The target is a HEPN domain-containing protein from Pseudomonadota.

Target sequence: MADLEHASSLLRMAHKDFNALVGMQGNSLFVDEIFGFHVQQAVEKALKAWLCICGGDGYPMTHELARLFTLLENQGEEVEPFWSLVQYTMFAVQARYEEGVADMDEPIDRAAEIRNVLTLLTCVEKLMVSKPLA

Starting nanobody, numbered sequentially along the chain rather than by an antibody scheme: QVQLVESGGGLVQAGGSLRLSCAASGRTSSIMAVGWFRQAPGKERDIVAAILLILGNTYYADSVKGRFTISRDNAKNTVYLQMNSLKPEDTAVYYCNAIVLGKSGSRADDSWGQGTQVTVSS

Backbone model:
């Protein structure tokens, strides 16, 4: 059974992380590791909200985005448009504290990722409001 | 297919106001979010504001909070950016971009309009 209250709470938290992305985009004082962390947080929360909407067996307490994507695929959800966001798993708290582990050879395209996260949030919101209350 | 046309730009003195319009045509019922972006010469295209049309959440870059307001008029299929207290650093070409969800939740349209120039003189 869908847990729309929990999904809504997770989505509001994802919006806070998205708000941070929008706020810091044009500010070079915020390094890409911090930007990437908030991308990862927004995506993690959005995917967990998506799982709550599906009403499956819940979700693991993980920062690994690939696990969350795989759980959604196992429920028949179409997540392929968002798979590239899995790369942001490396920005989880543990990866950020282990300097020299990140493999960021190119700067993050902040405008592109803001659009990708916005698309994911919009997709989850549409699913949430389309779910019948039973 | 969705097409977006930006308008409302122009030359204005610092402290002045402008209202930009992003008029949508075509399959407009598919539009789920609209973002305003701007690009100054030699700089990357940065988000300025966004509105998620399903629940109405809005977002603003820190540099424009309190001065800019994004809004919508569903009857006209138009999203507005009201820009108050304009500063010279707001000078840029402003673009709107619509998030259009296709079949299976994918983004179906990733086009930009021609943009509208905003020039703020001191």
């Amino acid at each position: 059974m869908a847990d729309l209250e929990h999904a809504s709470s997770l989505l509001r938290m994802a919006h806070k992380d998205f708000n941070a992305l929008v706020g810091m985009q044009g500010n070079s004082l915020f390094v890409d590791e911090i930007f990437g962390f908030h991308v990862q947080q927004a995506v993690e929360k959005a995917l967990k909200a998506w799982l709550c909407i599906c009403g499956g067996d819940g979700y693991p307490m993980t920062h690994e985005l690939a696990r969350l994507f795989t759980l959604l695929e196992n429920q028949g959800e179409e997540v392929e448009p968002f798979w590239s966001l899995v790369q942001y798993t490396m920005f989880a708290v543990q990866a950020r504290y282990e300097e020299g582990v990140a493999d960021m050879d190119e700067p993050i395209d902040r405008a592109a990722e803001i659009r990708n996260v916005l698309t994911l949030l919009t997709c989850v919101e549409k699913l949430m409001v389309s779910k019948p209350l039973a | 297919q969705v097409q977006l046309v930006e308008s409302g730009g122009g030359l204005v003195q610092a402290g002045g106001s402008l209202r930009l319009s992003c008029a949508a045509s075509g399959r407009t019922s598919s539009i789920m979010a609209v973002g305003w972006f701007r690009q100054a010469p030699g700089k990357e295209r940065d988000i300025v504001a966004a509105i998620l049309l399903i629940l109405g959440n809005t977002y603003y870059a820190d540099s424009v909070k309190g001065r800019f307001t994004i809004s919508r008029d569903n009857a006209k299929n138009t999203v507005y950016l009201q820009m108050n207290s304009l500063k010279p650093e707001d000078t840029a070409v402003y673009y709107c971009n619509a998030i259009v969800l296709g079949k299976s939740g994918s983004r179906a349209d990733d086009s930009w309009g021609q943009g509208t120039q905003v020039t703020v003189s001191s």

All structures and outcomes described here were predicted by computation, and none was measured in an experiment.

## Step 1: L52D and Y59N

Together, the CDR2 mutations L52D and Y59N yielded a binder predicted to grip the target far less firmly than the starting design, which remained the running best.

The binder's L52 had rested against target L118, while its Y59 had hydrogen-bonded to target H15 and lain across H15, F18, N19 and V22. The variant could not be placed reliably on the target, so its contacts were unknown. Putting a charge beside a leucine and removing a broad aromatic surface could each have been costly, and this step could not separate them.

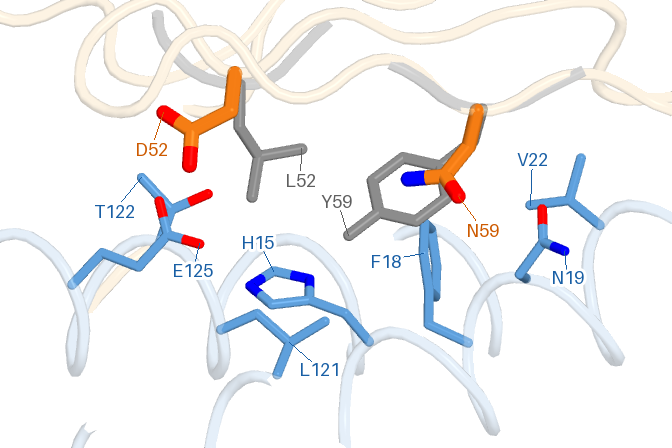
L52D and Y59N, laid onto the earlier pose near target H15, F18, N19, V22 and E125, with old side chains gray, new ones orange and target residues blue. In every panel, a dashed line is a polar contact in that particular model; the text follows the consensus of the predictions, so the two can differ.

## Step 2: G105S and S106T

Applied to the running best, the CDR3 mutations G105S and S106T favored predicted binding, and both were carried forward.

Position 105 went from grazing target F82 to grazing K126. At 106, serine had leaned on target P81, whereas threonine met W50 and C123 and hydrogen-bonded to the backbone of E78. Threonine keeps serine's hydroxyl and adds a methyl group, which may suit a site offering both polar and nonpolar partners. Elsewhere, the binder's G102 gained a backbone hydrogen bond to target K126, its R107 reached P81, and its E44 came near the like-charged target D109. The credit belonged to the pair, since neither mutation was tried alone.

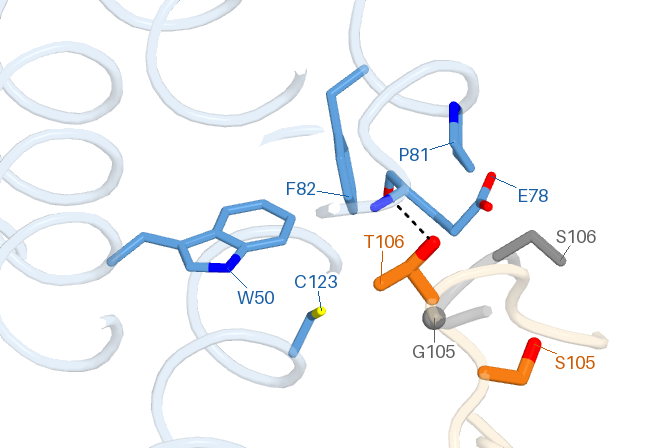
G105S and S106T with target W50, E78, P81, F82 and C123.

## Step 3: M32E

Against the target, the CDR1 variant M32E was predicted to perform on par with the running best, so methionine stayed.

M32 had touched target T122 and K126. Glutamate kept both contacts and added a salt bridge to K126. An ion pair must repay the cost of stripping water from its charges, and this one may only have broken even.

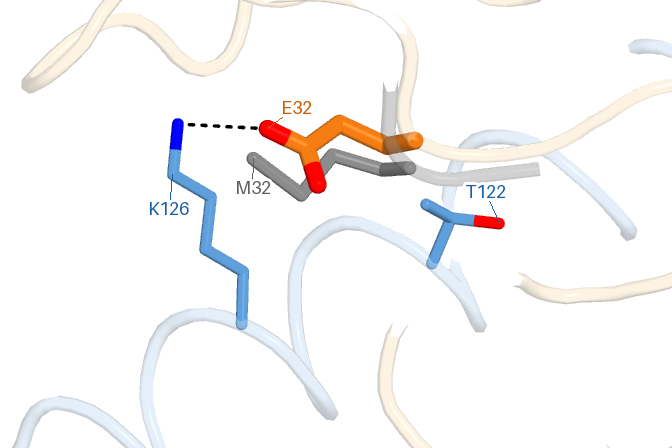
M32E with target T122 and K126.

## Step 4: D110E

Here D110E, in CDR3, raised predicted binding and joined the running best.

Aspartate and glutamate both formed a salt bridge with target R115. Glutamate is longer by one methylene group, which may have let it meet the arginine with less strain on the loop. Consistent with a small loop adjustment, the binder's S105 settled against target L127 while its T106 left C123.

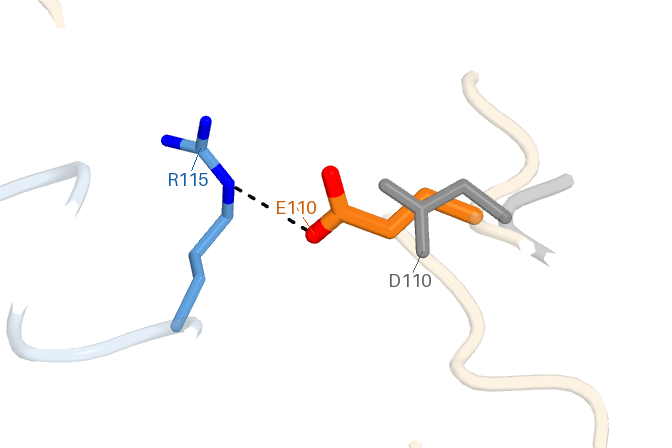
D110E with target R115.

## Step 5: T106F

The modelled interaction made by the T106F variant lost a great deal of strength against the running best, and threonine was retained.

The binder's T106 had sat against target W50 and hydrogen-bonded to the E78 backbone. Phenylalanine merely rested on E78, and neighboring S105 lost target L127. The ring had no hydroxyl to offer and was probably too bulky to sit where threonine had.

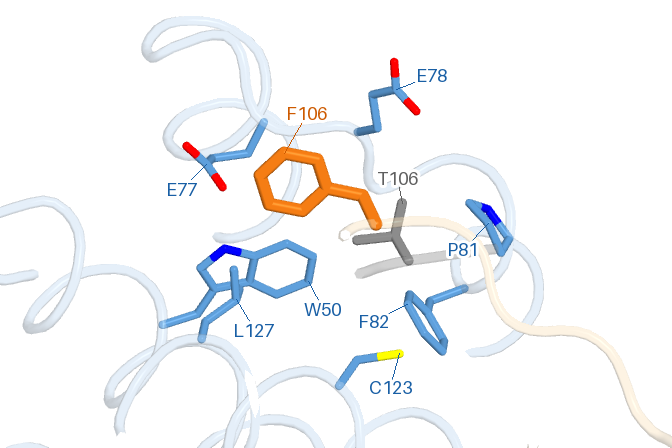
T106F with target W50, E77, E78, P81 and L127.

## Step 6: L55F and G102L

The binder bearing L55F and G102L performed like the running best in the predictions, and neither mutation was kept.

In CDR2, L55 had contacted target E125, and phenylalanine extended that contact to M128 and V129. In CDR3, neither glycine nor leucine at 102 engaged the target consistently. The extra nonpolar contact brought no net benefit, although opposing effects of the two mutations could not be excluded.

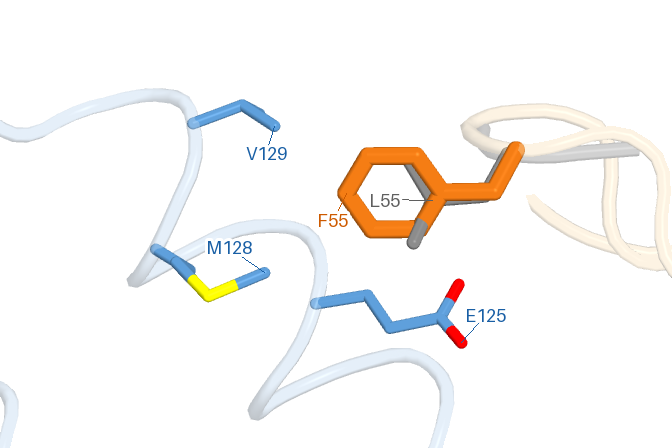
L55F with target E125, M128 and V129.

## Step 7: I54L

I54L, in CDR2, yielded a binder expected to grip the target about as firmly as the running best, which kept its isoleucine.

Both residues lay against target E125, K126 and V129. They are equal in size and differ in where they branch, so this stretch of helix appeared to accept either shape.

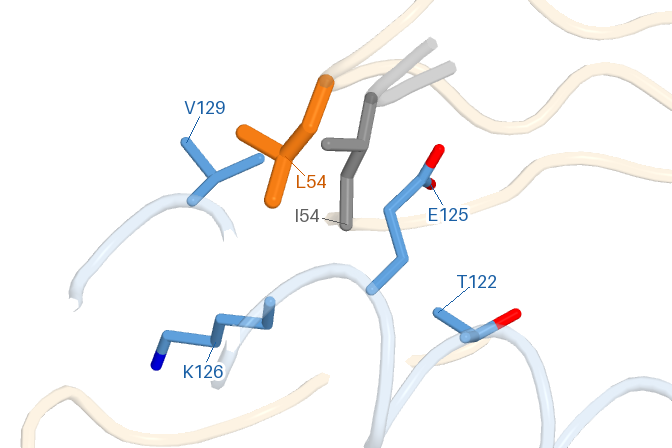
I54L with target T122, E125, K126 and V129.

## Step 8: A50S and L55R

Applied to the running best, the CDR2 mutations A50S and L55R strongly disfavored predicted binding and were discarded.

The binder's A50 had only brushed target L118, and its L55 had rested on E125. Arginine beside a glutamate might suggest a salt bridge, but no dependable binding arrangement emerged in which to look for one. Both mutations replaced nonpolar side chains with polar ones, and either or both could have been responsible.

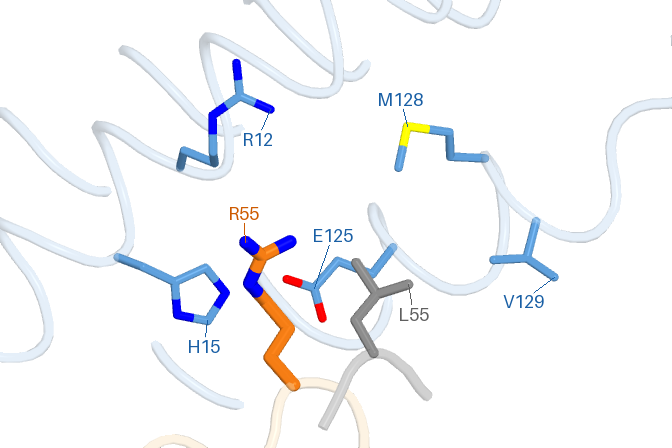
L55R with target R12, H15, E125, M128 and V129.

## Step 9: S104N and T106H

Against the target, the variant with S104N and T106H in CDR3 was predicted to perform worse than the running best, which stood unchanged.

S104 had made a glancing contact with target E78, and asparagine found no lasting partner. Histidine at 106 gave up threonine's contact with target W50 and its bond to the E78 backbone, instead hydrogen-bonding to E77 and touching L127. As with phenylalanine, a ring seemed a poor substitute for a compact side chain, though S104N may have shared in the loss.

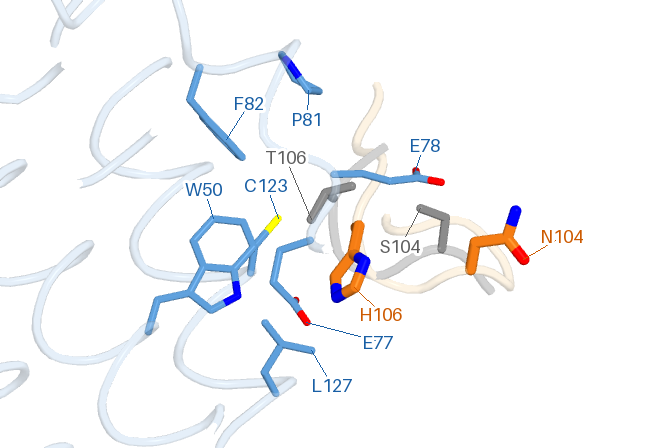
S104N and T106H with target W50, E77, E78 and L127.

## Step 10: L52I

Here L52I, in CDR2, raised computed binding and was carried into the running best.

Leucine had contacted target L118. Isoleucine held on to L118 and also reached T122 and E125, on successive turns of the same helix, while the binder's I54 gained T122. Moving the branch closer to the backbone probably fitted the side chain more snugly along the helix without sacrificing its nonpolar character.

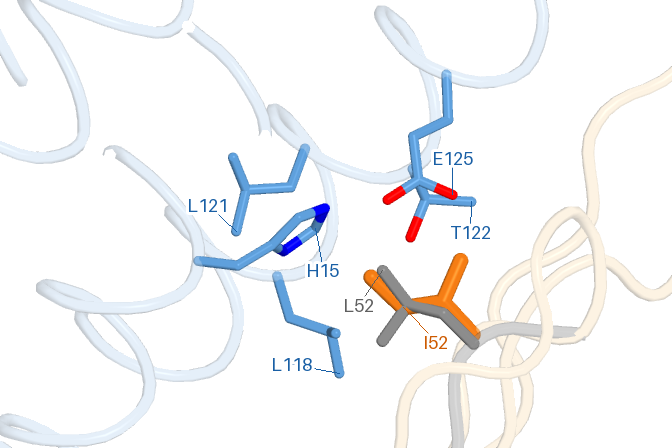
L52I with target L118, L121, T122 and E125.

## Step 11: A108R

The interaction made by the CDR3 variant A108R was predicted to lose much of its strength against the running best, so alanine remained.

A108 had barely reached target T119. Arginine formed a hydrogen bond with target N116, and the binder's L55 picked up V129. However, I52 lost target E125, S105 lost L127 and T106 lost W50. The long side chain may have shifted the binder out of its fit, and its positive charge may have been unwelcome near target R115.

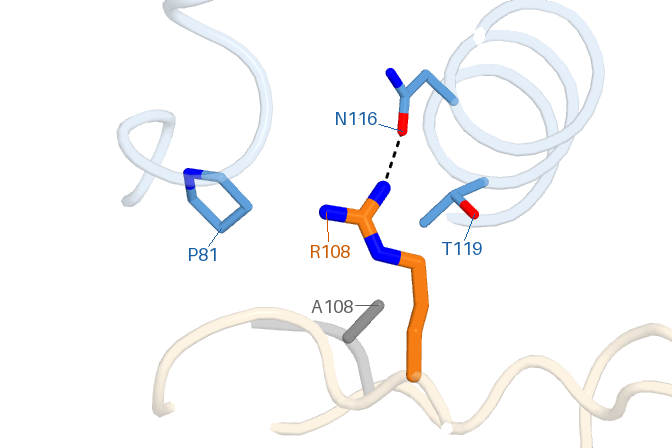
A108R, with the old binder laid onto the new pose, near target P81, N116 and T119.

## Step 12: G102D

The binder bearing G102D was computed to perform like the running best, and the mutation was not adopted.

Neither glycine nor aspartate at this CDR3 position held a stable contact with the target, despite the nearby positive charge of target K126. Together with the earlier leucine variant, this suggested that a side chain at 102 had little to do at the interface.

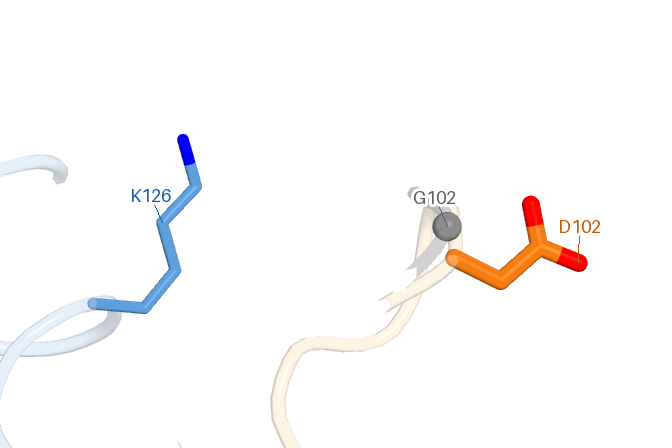
G102D with target K126.

## Step 13: I52S and I54L

I52S with I54L yielded a binder predicted to grip the target less firmly than the running best, and both isoleucines stayed.

Serine at 52 traded isoleucine's packing against target L118, T122 and E125 for a hydrogen bond to E125. Leucine at 54 kept E125, K126 and V129 but not T122. The binder's A33 gained target L118, while M32 lost K126 and S105 lost L127. Because I54L alone had been neutral, serine was the likelier cause, although that earlier test preceded L52I.

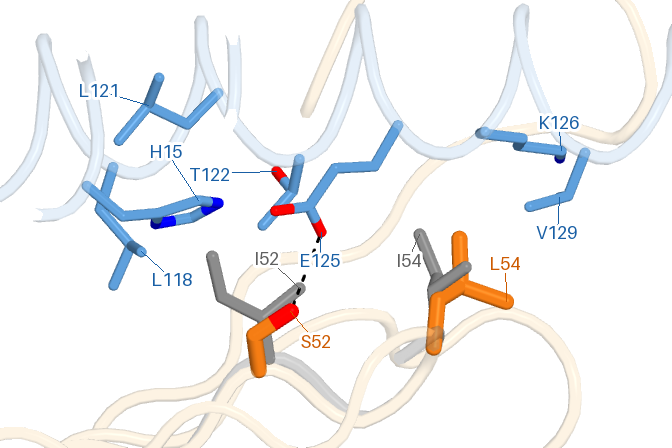
I52S and I54L with target L118, T122, E125, K126 and V129.

## Step 14: L101I

Applied to the running best, the CDR3 mutation L101I was binding-neutral in the model, and leucine was kept.

Isoleucine preserved leucine's contacts with target C123 and K126 and added T122, which the binder's I99 also gained. Farther along the loop, S105 lost target L127, and T106 lost both W50 and its bond to E78. The gains may have offset the losses, but the contacts alone did not explain why similar losses accompanied large drops in other steps.

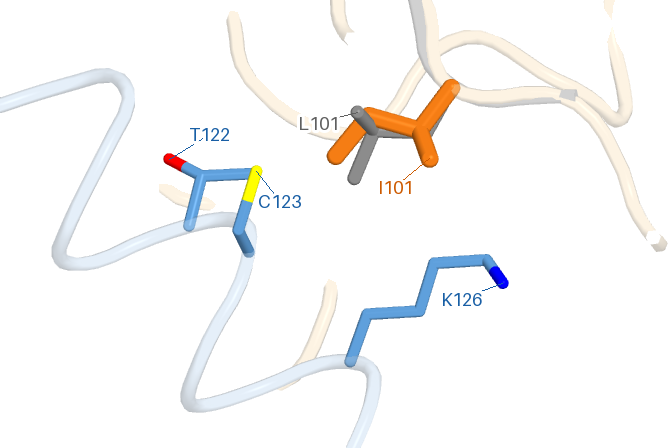
L101I with target T122, C123 and K126.

## Step 15: I99Y and K103E

Against the target, the variant with I99Y and K103E in CDR3 performed far worse than the running best in the predictions and was set aside.

I99 had nestled against target L118 and T119. Tyrosine kept L118 but exchanged T119 for R115, while the binder's framework W112 lost R115 and its S105 lost L127. K103 had lacked a regular partner, and glutamate only skimmed target K126. The larger ring may have crowded W112 away, but the charge reversal could also have contributed.

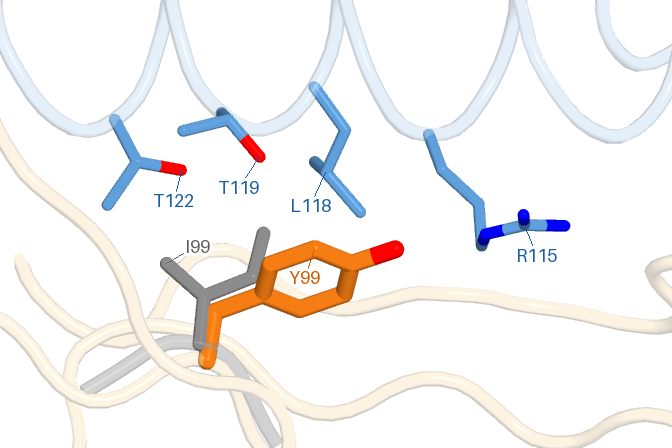
I99Y with target R115, L118, T119 and T122.

## Step 16: I52T

Here I52T sharply lowered predicted binding, leaving the running best as it was.

Threonine still touched target T122 and E125 and added a hydrogen bond to E125, but it lost L118. The binder's A33 gained L118, whereas I54 lost T122, S105 lost L127 and T106 lost W50. Threonine branches as isoleucine does, so branching alone seemed insufficient without nonpolar bulk. The contacts left unclear why the drop exceeded that of the serine variant.

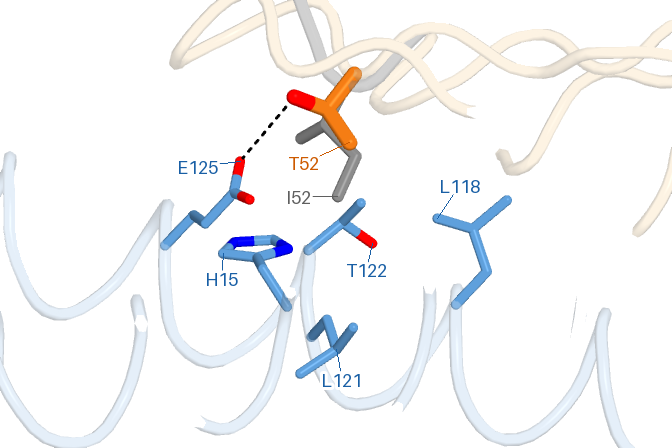
I52T with target H15, L118, L121, T122 and E125.

## The final design

The overall best came from step 10 and carried L52I, G105S, S106T and D110E. It was predicted to bind far better than the starting design, with a confidently modelled interface.

Final sequence: QVQLVESGGGLVQAGGSLRLSCAASGRTSSIMAVGWFRQAPGKERDIVAAIILILGNTYYADSVKGRFTISRDNAKNTVYLQMNSLKPEDTAVYYCNAIVLGKSSTRADESWGQGTQVTVSS

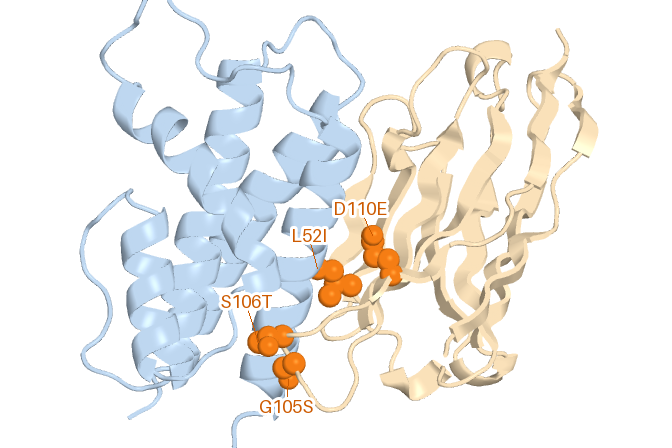
The whole final complex, with the target pale blue, the binder pale orange and the side chains that differ from the start as orange spheres.

## What the target wants from a binder

The predictions favored aliphatic side chains along the target helix from L118 to V129, supplied by binder positions 52, 54, 99 and 101. Isoleucine did best at 52, while leucine and isoleucine were interchangeable at 54 and 101. At target R115, they favored glutamate over aspartate at binder position 110, with F37 and W112 also resting against the arginine. Near target W50 and E78, they favored a compact threonine at 106, which arrived together with serine at 105.

The binder's Y59 covered target H15, F18, N19 and V22, and its framework D46 and I47 hydrogen-bonded to Q25. These contacts persisted from start to finish, though none was tested in isolation.

The predictions argued against polar residues at 52, rings at 106 and arginine at 108. The pairs A50S with L55R and I99Y with K103E also fared badly, without a single culprit being identified. Acidic residues at 32 or 102 brought no gain, and new hydrogen bonds did not appear to compensate for lost packing. Overall, the predictions favored small changes in shape and reach that preserved each position's chemistry.